# A helical minibinder against a bacterial four-helix bundle protein

The starting design was a 94-residue helical minibinder that lay against its target, a bacterial four-helix bundle protein, using its first two helices and the loop between them.

Target: MQKFDLEDRTTEFAKRVIRLCKAVPKNSMNNRLIGQVVGSAGSVGANYREANDSLGKKDFVHRLKISRKESKEAIHWLELIAEANPELKTRMNDLFNEAKELRNILSAIIKKVEK

Starting binder: ESEEEAFKRFIEAQLEMLRRLYRAIRKMLVRDPNLFSDETLEELWRLLEEFEDLVKELVKSGNGGDEELRRRIIEIAVKIRRILYAVVSEAERQ

Predicted structure:
């Protein structure tokens, strides 16, 4: 699979989360979970794009850490959606793995830039 | 073109160059964080900071600014680009 630009890749991740959320049954519990995961997934790319607009090492690292935090939150909400909707669990595997990969990519960049 | 307009255009060009250099380094880091040795990356950050500081100093001095500052700014940008080219060239030979 050919590697995308990370801006594009984080946007695609958020789109995949939105498509998953369209398949989640609508009830009060799921509606809360959907709101949380859409917010977190969108924020990964938004903060990464802010990091790319930064000047200097310090602001870049700060924004990357926020993006990584949002990826960790997205993982959490995906786990809760899977618990609440076990019939979706298999469908969510690739998306869950992508969220973890984004977290790991951001962590590797942060570690390299910080020292 | 007036001297004031030429000076302003020069400053804007240097700020745009700074943004492009940061973006290039970030794209390379995303592709492979290990593309840069720690020493090379540290040197690049230092050079970029010096570049920015010299541009700020030139703005403060105004249109009658030191020709030496303009030369140093250009030389640092060239040095950063040479380092990036060397990194890409070494990776392509692997």
């Amino acid at each position: 699979m050919q590697k995308f630009d990370l801006e594009d890749r984080t946007t695609e991740f958020a789109k995949r989360v939105i498509r998953l959320c369209k398949a989640v049954p609508k009830n009060s519990m799921n509606n809360r979970l959907i709101g949380q995961v859409v917010g977190s997934a969108g924020s990964v790319g938004a903060n990464y794009r802010e990091a790319n607009d930064s000047l200097g090492k310090k602001d870049f690292v700060h924004r990357l850490k926020i993006s990584r935090k949002e990826s960790k939150e997205a993982i959490h909400w995906l786990e809760l959606i899977a618990e609440a909707n076990p019939e979706l669990k298999t469908r969510m595997n690739d998306l869950f793995n992508e969220a973890k990969e984004l977290r790991n990519i951001l962590s590797a960049i942060i570690k390299k830039v910080e020292k | 073109e007036s001297e004031e307009e030429a000076f302003k255009r020069f400053i804007e060009a240097q700020l745009e160059m700074l943004r492009r250099l940061y973006r290039a380094i970030r794209k390379m880091l995303v592709r492979d964080p290990n593309l840069f040795s720690d020493e090379t990356l540290e040197e690049l950050w230092r050079l970029l900071e010096e570049f920015e500081d010299l541009v700020k100093e030139l703005v403060k001095s105004g249109n009658g600014g030191d020709e030496e500052l303009r030369r140093r700014i250009i030389e640092i940008a060239v040095k950063i680009r040479r380092i990036l080219y060397a990194v890409v060239s070494e990776a392509e030979r692997q």

On binder helix 1, Leu18 and Tyr22 covered the target loop around Leu55. Binder Arg26 hydrogen-bonded to the backbone of target Asn52 and Ser54, and binder Val30 sat against target Leu6 and Tyr48. The binder's Pro33, Phe36, Asp38 and Leu41 gathered around target Lys112, while its Trp45 rested on target Lys57 and Val113.

All structures and effects described here were computed from predicted interfaces, and none was measured. Each variant was compared with the template, meaning the best design up to that point.

## Helix 1 and its surroundings

Changing binder Arg19 to Lys left predicted binding about the same. Both side chains only grazed target Leu55, and the positive charge was preserved, so little changed at this edge of the interface.

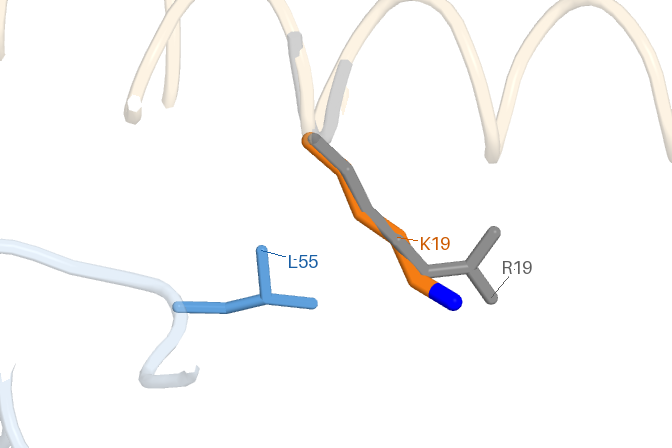
Arg19 to Lys beside target Leu55, with the old side chain in gray, the new one in orange and target residues in blue. Here and below, any dashes link polar atoms that lie close in one sampled model; the text goes by what most predictions agree on, which may be fewer bonds.

Arg31 to Gly was predicted to weaken binding. This binder arginine had no lasting contact with the target, yet the variant could not be placed reliably. Glycine favors helices poorly, so it may have loosened the end of helix 1, next to Val30.

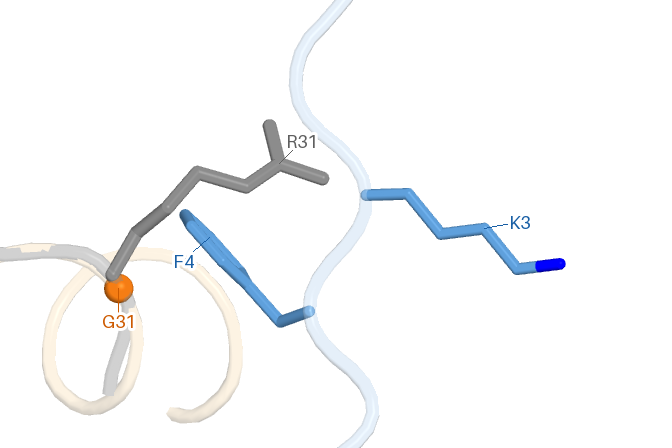
Arg31 to Gly, shown with target Lys3 and Phe4.

With Arg31 to Pro, predicted binding fell sharply. The complex was again uncertain. Proline lacks the amide hydrogen needed for helical hydrogen bonding, so the likely cause was a distorted binder backbone.

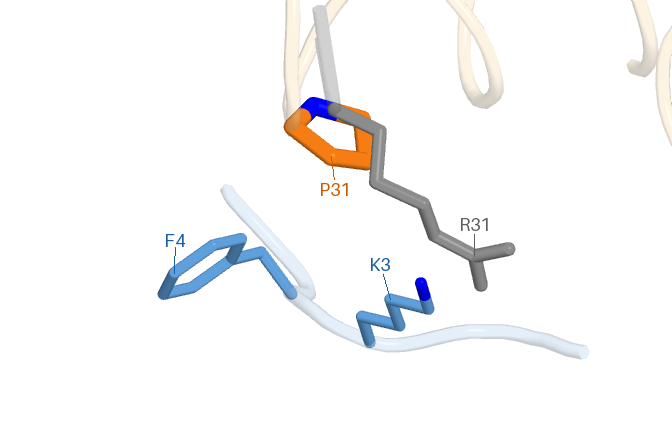
Arg31 to Pro, shown with target Lys3 and Phe4.

Binder Leu29 to Met made no appreciable difference to predicted binding. Leucine had lightly touched target Phe60, Ile109, Lys112 and Val113, whereas methionine settled against Lys112. Elsewhere, binder Arg23 gained salt bridges to target Glu7 and Asp53, and binder Arg26 a hydrogen bond to the backbone of target Ala51, but binder Pro33 and Trp45 lost their packing. The gains and losses appeared to cancel, and the template stayed as it was.

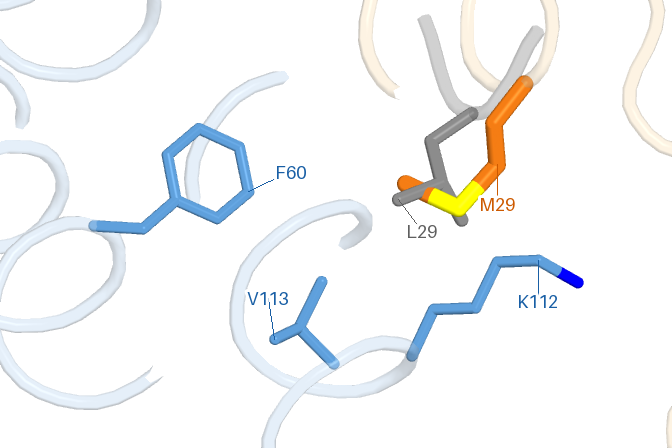
Leu29 to Met among target Phe60, Lys112 and Val113.

Replacing binder Val30 with Asn was predicted to weaken binding greatly. Valine had nestled against target Leu6 and Tyr48, and with asparagine no dependable arrangement emerged. A polar amide was probably a poor match for this hydrophobic patch, where it would shed water without finding good hydrogen-bond partners.

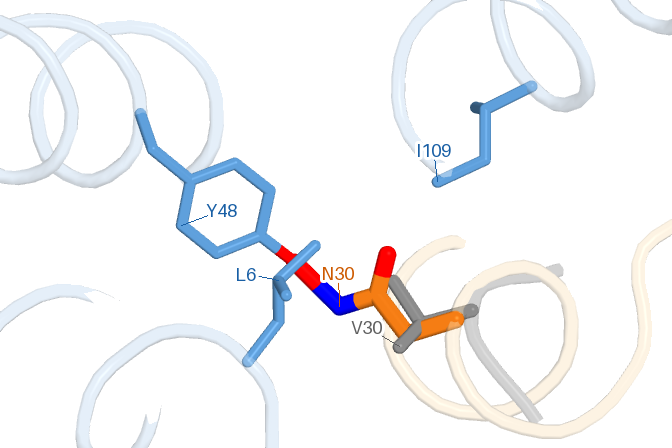
Val30 to Asn near target Leu6, Tyr48 and Ile109.

The next variant combined Leu29 to Arg with Glu52 to Asp on binder helix 2, and its predicted binding was far weaker. Leu29 had bordered a largely nonpolar target surface, and Glu52 had just reached target Leu55. The variant had no well-defined position. A charge near target Phe60 and Val113 could have been costly, as could aspartate's lower helix preference, but the two effects were not separated.

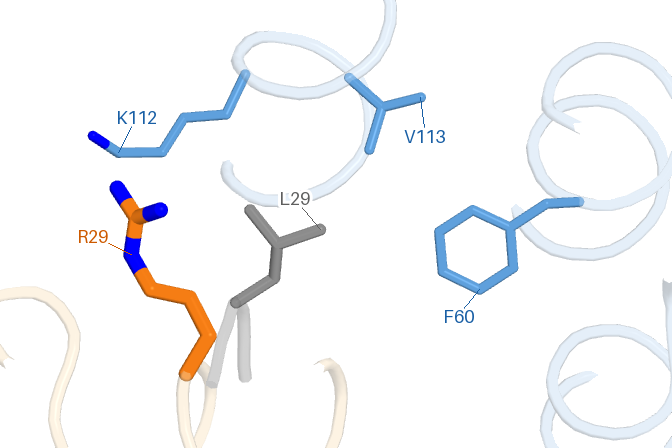
Leu29 to Arg among target Phe60, Lys112 and Val113.

## Around target Lys112 and Leu55

A large loss of predicted binding followed Leu41 to Arg on binder helix 2. Leucine had lain against target Lys112, whose long hydrocarbon stem offers a nonpolar surface. Arginine, which left the docking uncertain, presumably spoiled that fit and brought like charges together.

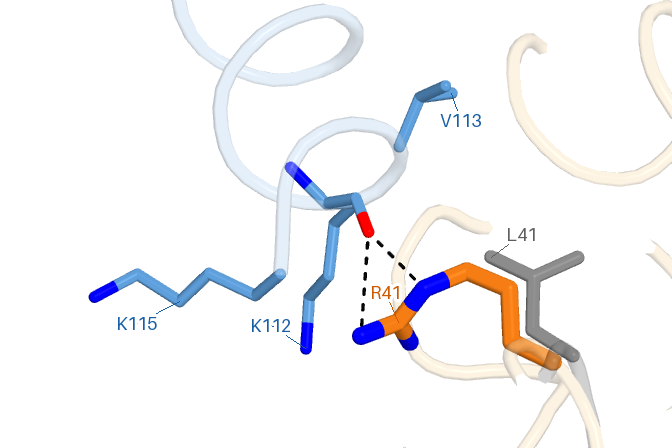
Leu41 to Arg beside target Lys112, Val113 and Lys115.

Together, binder Arg23 to Gln and Phe36 to Pro were predicted to weaken binding. Arg23 had only brushed target Asp53, while the backbone of Phe36 had hydrogen-bonded to target Lys112. The variant was not placed convincingly. Proline may have reshaped the loop that presented this bond, although the glutamine could also have contributed.

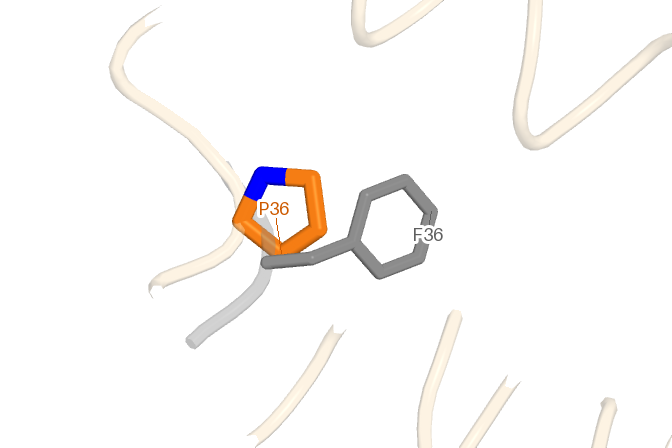
Phe36 to Pro, with no target residue close enough to be drawn.

Predicted binding was essentially unchanged by Ser37 to Gln in the same binder loop. Both residues made only glancing contact with target Lys112, suggesting room for polar side chains of different lengths.

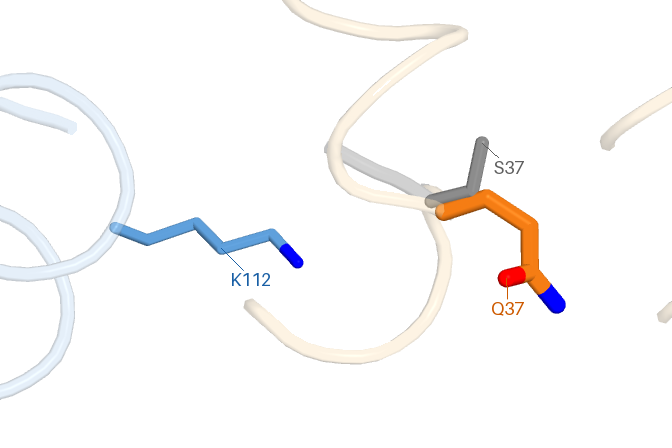
Ser37 to Gln near target Lys112.

Back on binder helix 1, Tyr22 to Gln was predicted to weaken binding. The ring had covered target Leu55 and Gly56, and without it the binder's position became doubtful. Glycine leaves the backbone accessible to a flat aromatic face, which a flexible glutamine probably could not imitate.

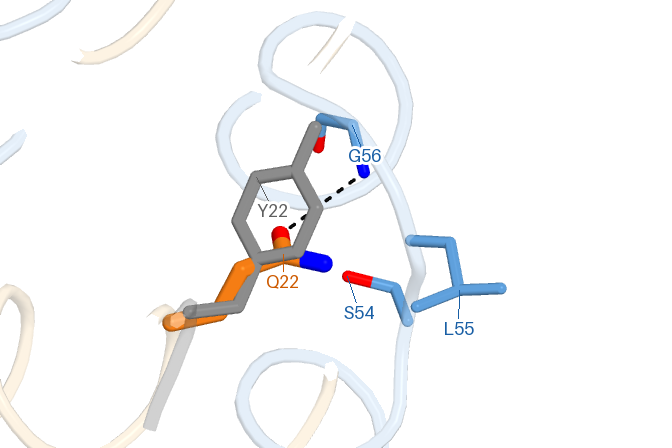
Tyr22 to Gln against target Ser54, Leu55 and Gly56.

Binder Asp38 to Gly weakened predicted binding severely. The aspartate had formed a salt bridge with target Lys112, and the variant yielded no trustworthy complex. Glycine removed the charge and may also have frayed the start of helix 2.

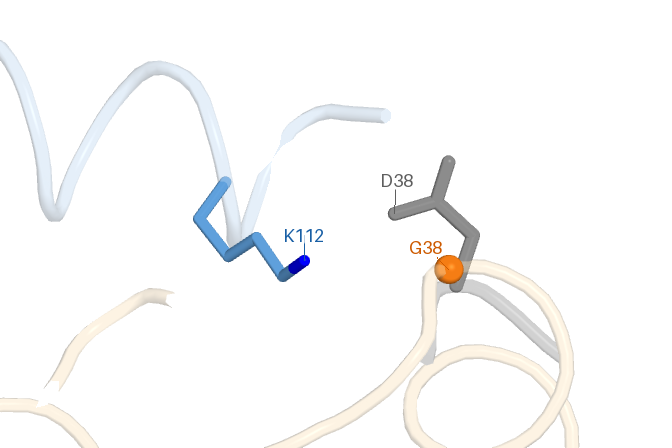
Asp38 to Gly beside target Lys112.

Pairing binder Arg31 to Asp with Leu41 to Gln was predicted to weaken binding by a wide margin. Of the original residues, only Leu41 had made steady contact, with target Lys112, and the new complex was poorly defined. Losing that nonpolar contact would fit the earlier arginine result, but aspartate might also have unsettled helix 1, so neither replacement could be blamed alone.

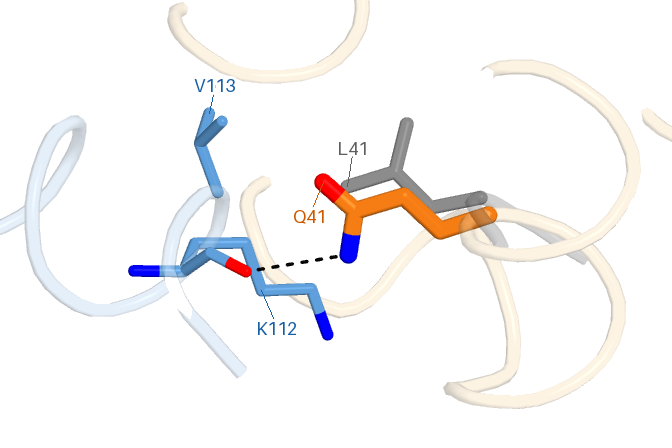
Leu41 to Gln beside target Lys112 and Val113.

## Target Lys57 and the segment around Asn52

Trp45 to Phe, on binder helix 2, was predicted to strengthen binding. The smaller ring kept tryptophan's contacts with target Lys57 and Val113, and binder Arg26 gained a hydrogen bond to the backbone of target Ala51. Less bulk may have let helix 1 seat more favorably. This variant became the template.

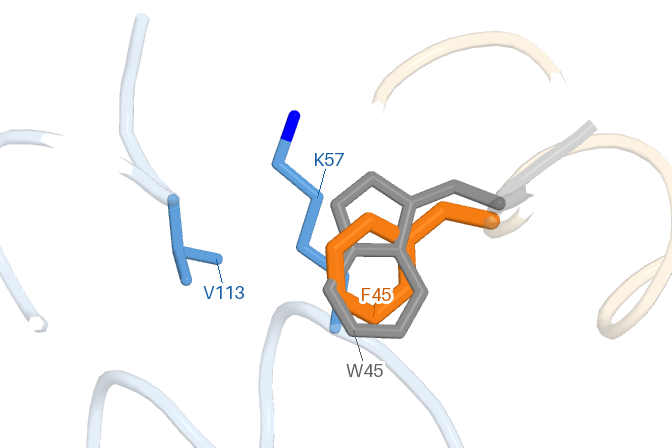
Trp45 to Phe against target Lys57 and Val113.

On that background, binder Arg23 to Met strengthened predicted binding. Arginine had only skimmed target Asn52 and Asp53, whereas methionine lay against Asn52. Its slender, unbranched side chain apparently made better use of this surface, and it was carried forward.

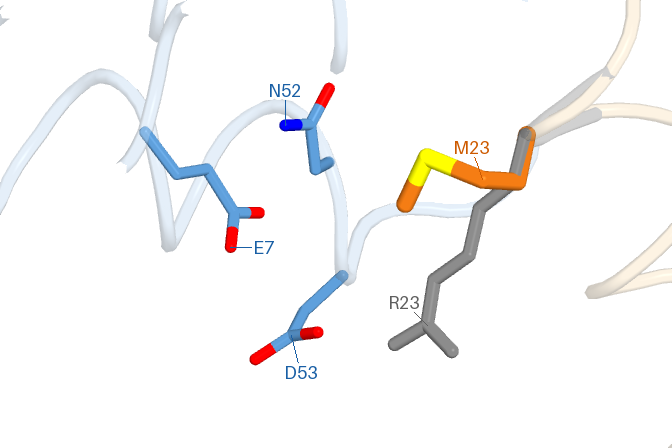
Arg23 to Met near target Glu7, Asn52 and Asp53.

Binder Arg26 to Tyr was also predicted to strengthen binding. Arginine had hydrogen-bonded to the backbone of target Ala51, Asn52 and Ser54 and leaned on target Phe60. Tyrosine packed against both Asn52 and Phe60 and hydrogen-bonded to the backbone and side chain of Ser54. Binder Leu29 gained packing with target Val113, and binder Pro33 with target Ile109, although binder Tyr22 lost a hydrogen bond to the backbone of target Gly56. A rigid ring tipped with a hydroxyl seemed to suit this partly aromatic, partly polar site, and it joined the template.

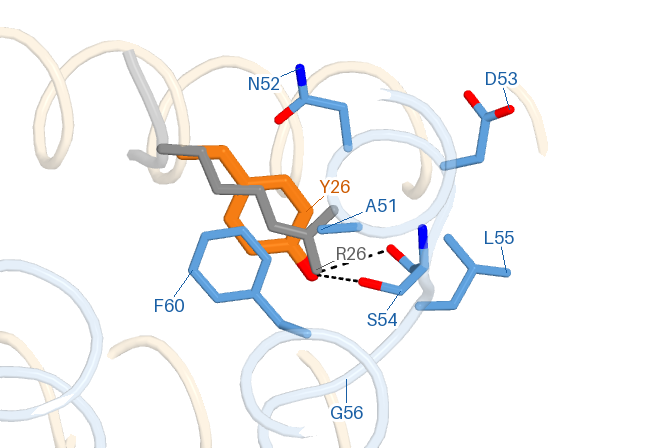
Arg26 to Tyr among target Ala51, Asn52, Asp53, Ser54, Leu55, Gly56 and Phe60.

Making binder Met23 to Lys and Arg31 to Leu together strengthened predicted binding. Lysine traded methionine's packing against target Asn52 for a salt bridge with target Asp53. Leu31, like the arginine before it, had no persistent target contact, but leucine is comfortable in helices, in keeping with a structural role for this position. The salt bridge was a plausible source of the gain, though it was not tested alone. Both replacements were kept.

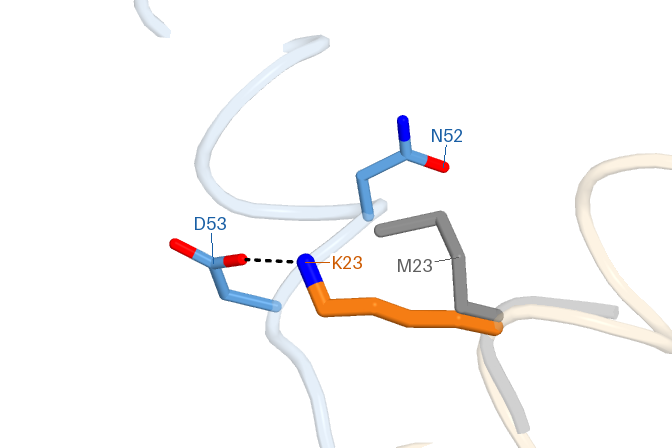
Met23 to Lys beside target Asn52 and Asp53.

## Helix 3

Binder Ile80 to Leu had no clear effect on predicted binding. Neither residue engaged the target steadily, and the two have similar size and hydrophobicity. The template retained isoleucine.

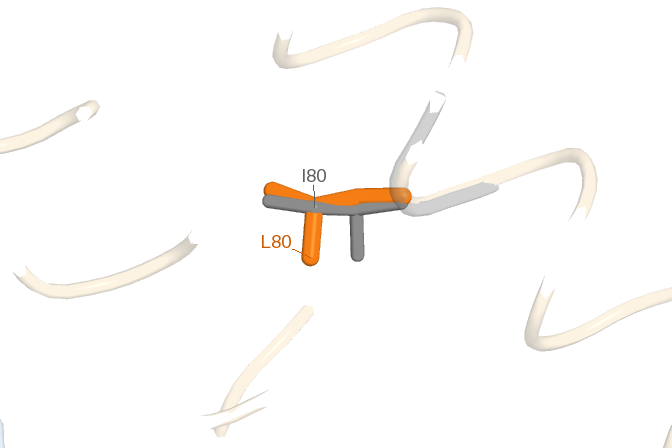
Ile80 to Leu, with no target residue close enough to be drawn.

## The interface as a whole

The best design carried Arg23 to Lys, Arg26 to Tyr, Arg31 to Leu and Trp45 to Phe. It was predicted to bind far more strongly than the starting design, with a confidently modelled interface.

Final binder: ESEEEAFKRFIEAQLEMLRRLYKAIYKMLVLDPNLFSDETLEELFRLLEEFEDLVKELVKSGNGGDEELRRRIIEIAVKIRRILYAVVSEAERQ

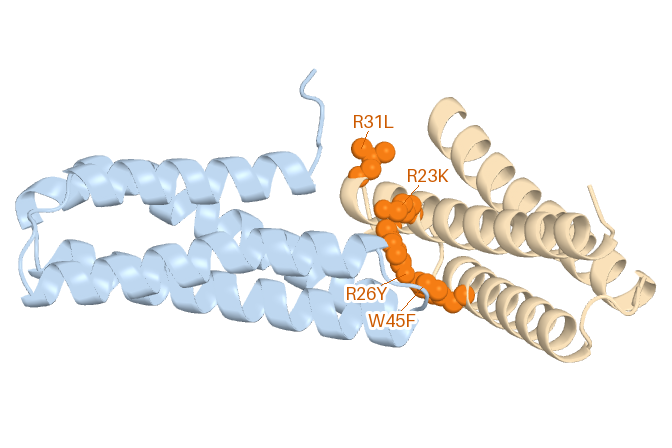
The final complex, with the target in pale blue, the binder in pale orange and the side chains that differ from the start as orange spheres.

Along binder helix 1, the predictions favored an aromatic ring at position 22, joining Leu18 over the target's Leu55 loop, and tyrosine at 26, meeting target Phe60 and bonding to Ser54 and Gly56. They favored nonpolar residues at 29 and 30, facing target Phe60, Val113, Leu6, Tyr48 and Ile109. At 23, methionine was preferred to arginine, and lysine reaching target Asp53 did better still when accompanied by Leu31.

Around target Lys112, the favored arrangement kept binder Pro33 and the backbone bond from Phe36, an acid at 38 that in the final model paired with target Lys112 and Lys115, and leucine at 41. Phenylalanine was preferred to tryptophan at binder position 45, against target Lys57 and Val113.

The predictions argued against polar or charged side chains at binder positions 30 and 41, against losing the ring at 22 or the acid at 38, and against glycine or proline at 31, even though that residue made no steady contact. Arginine at 29 and proline at 36 were also suspect, but appeared only alongside other replacements.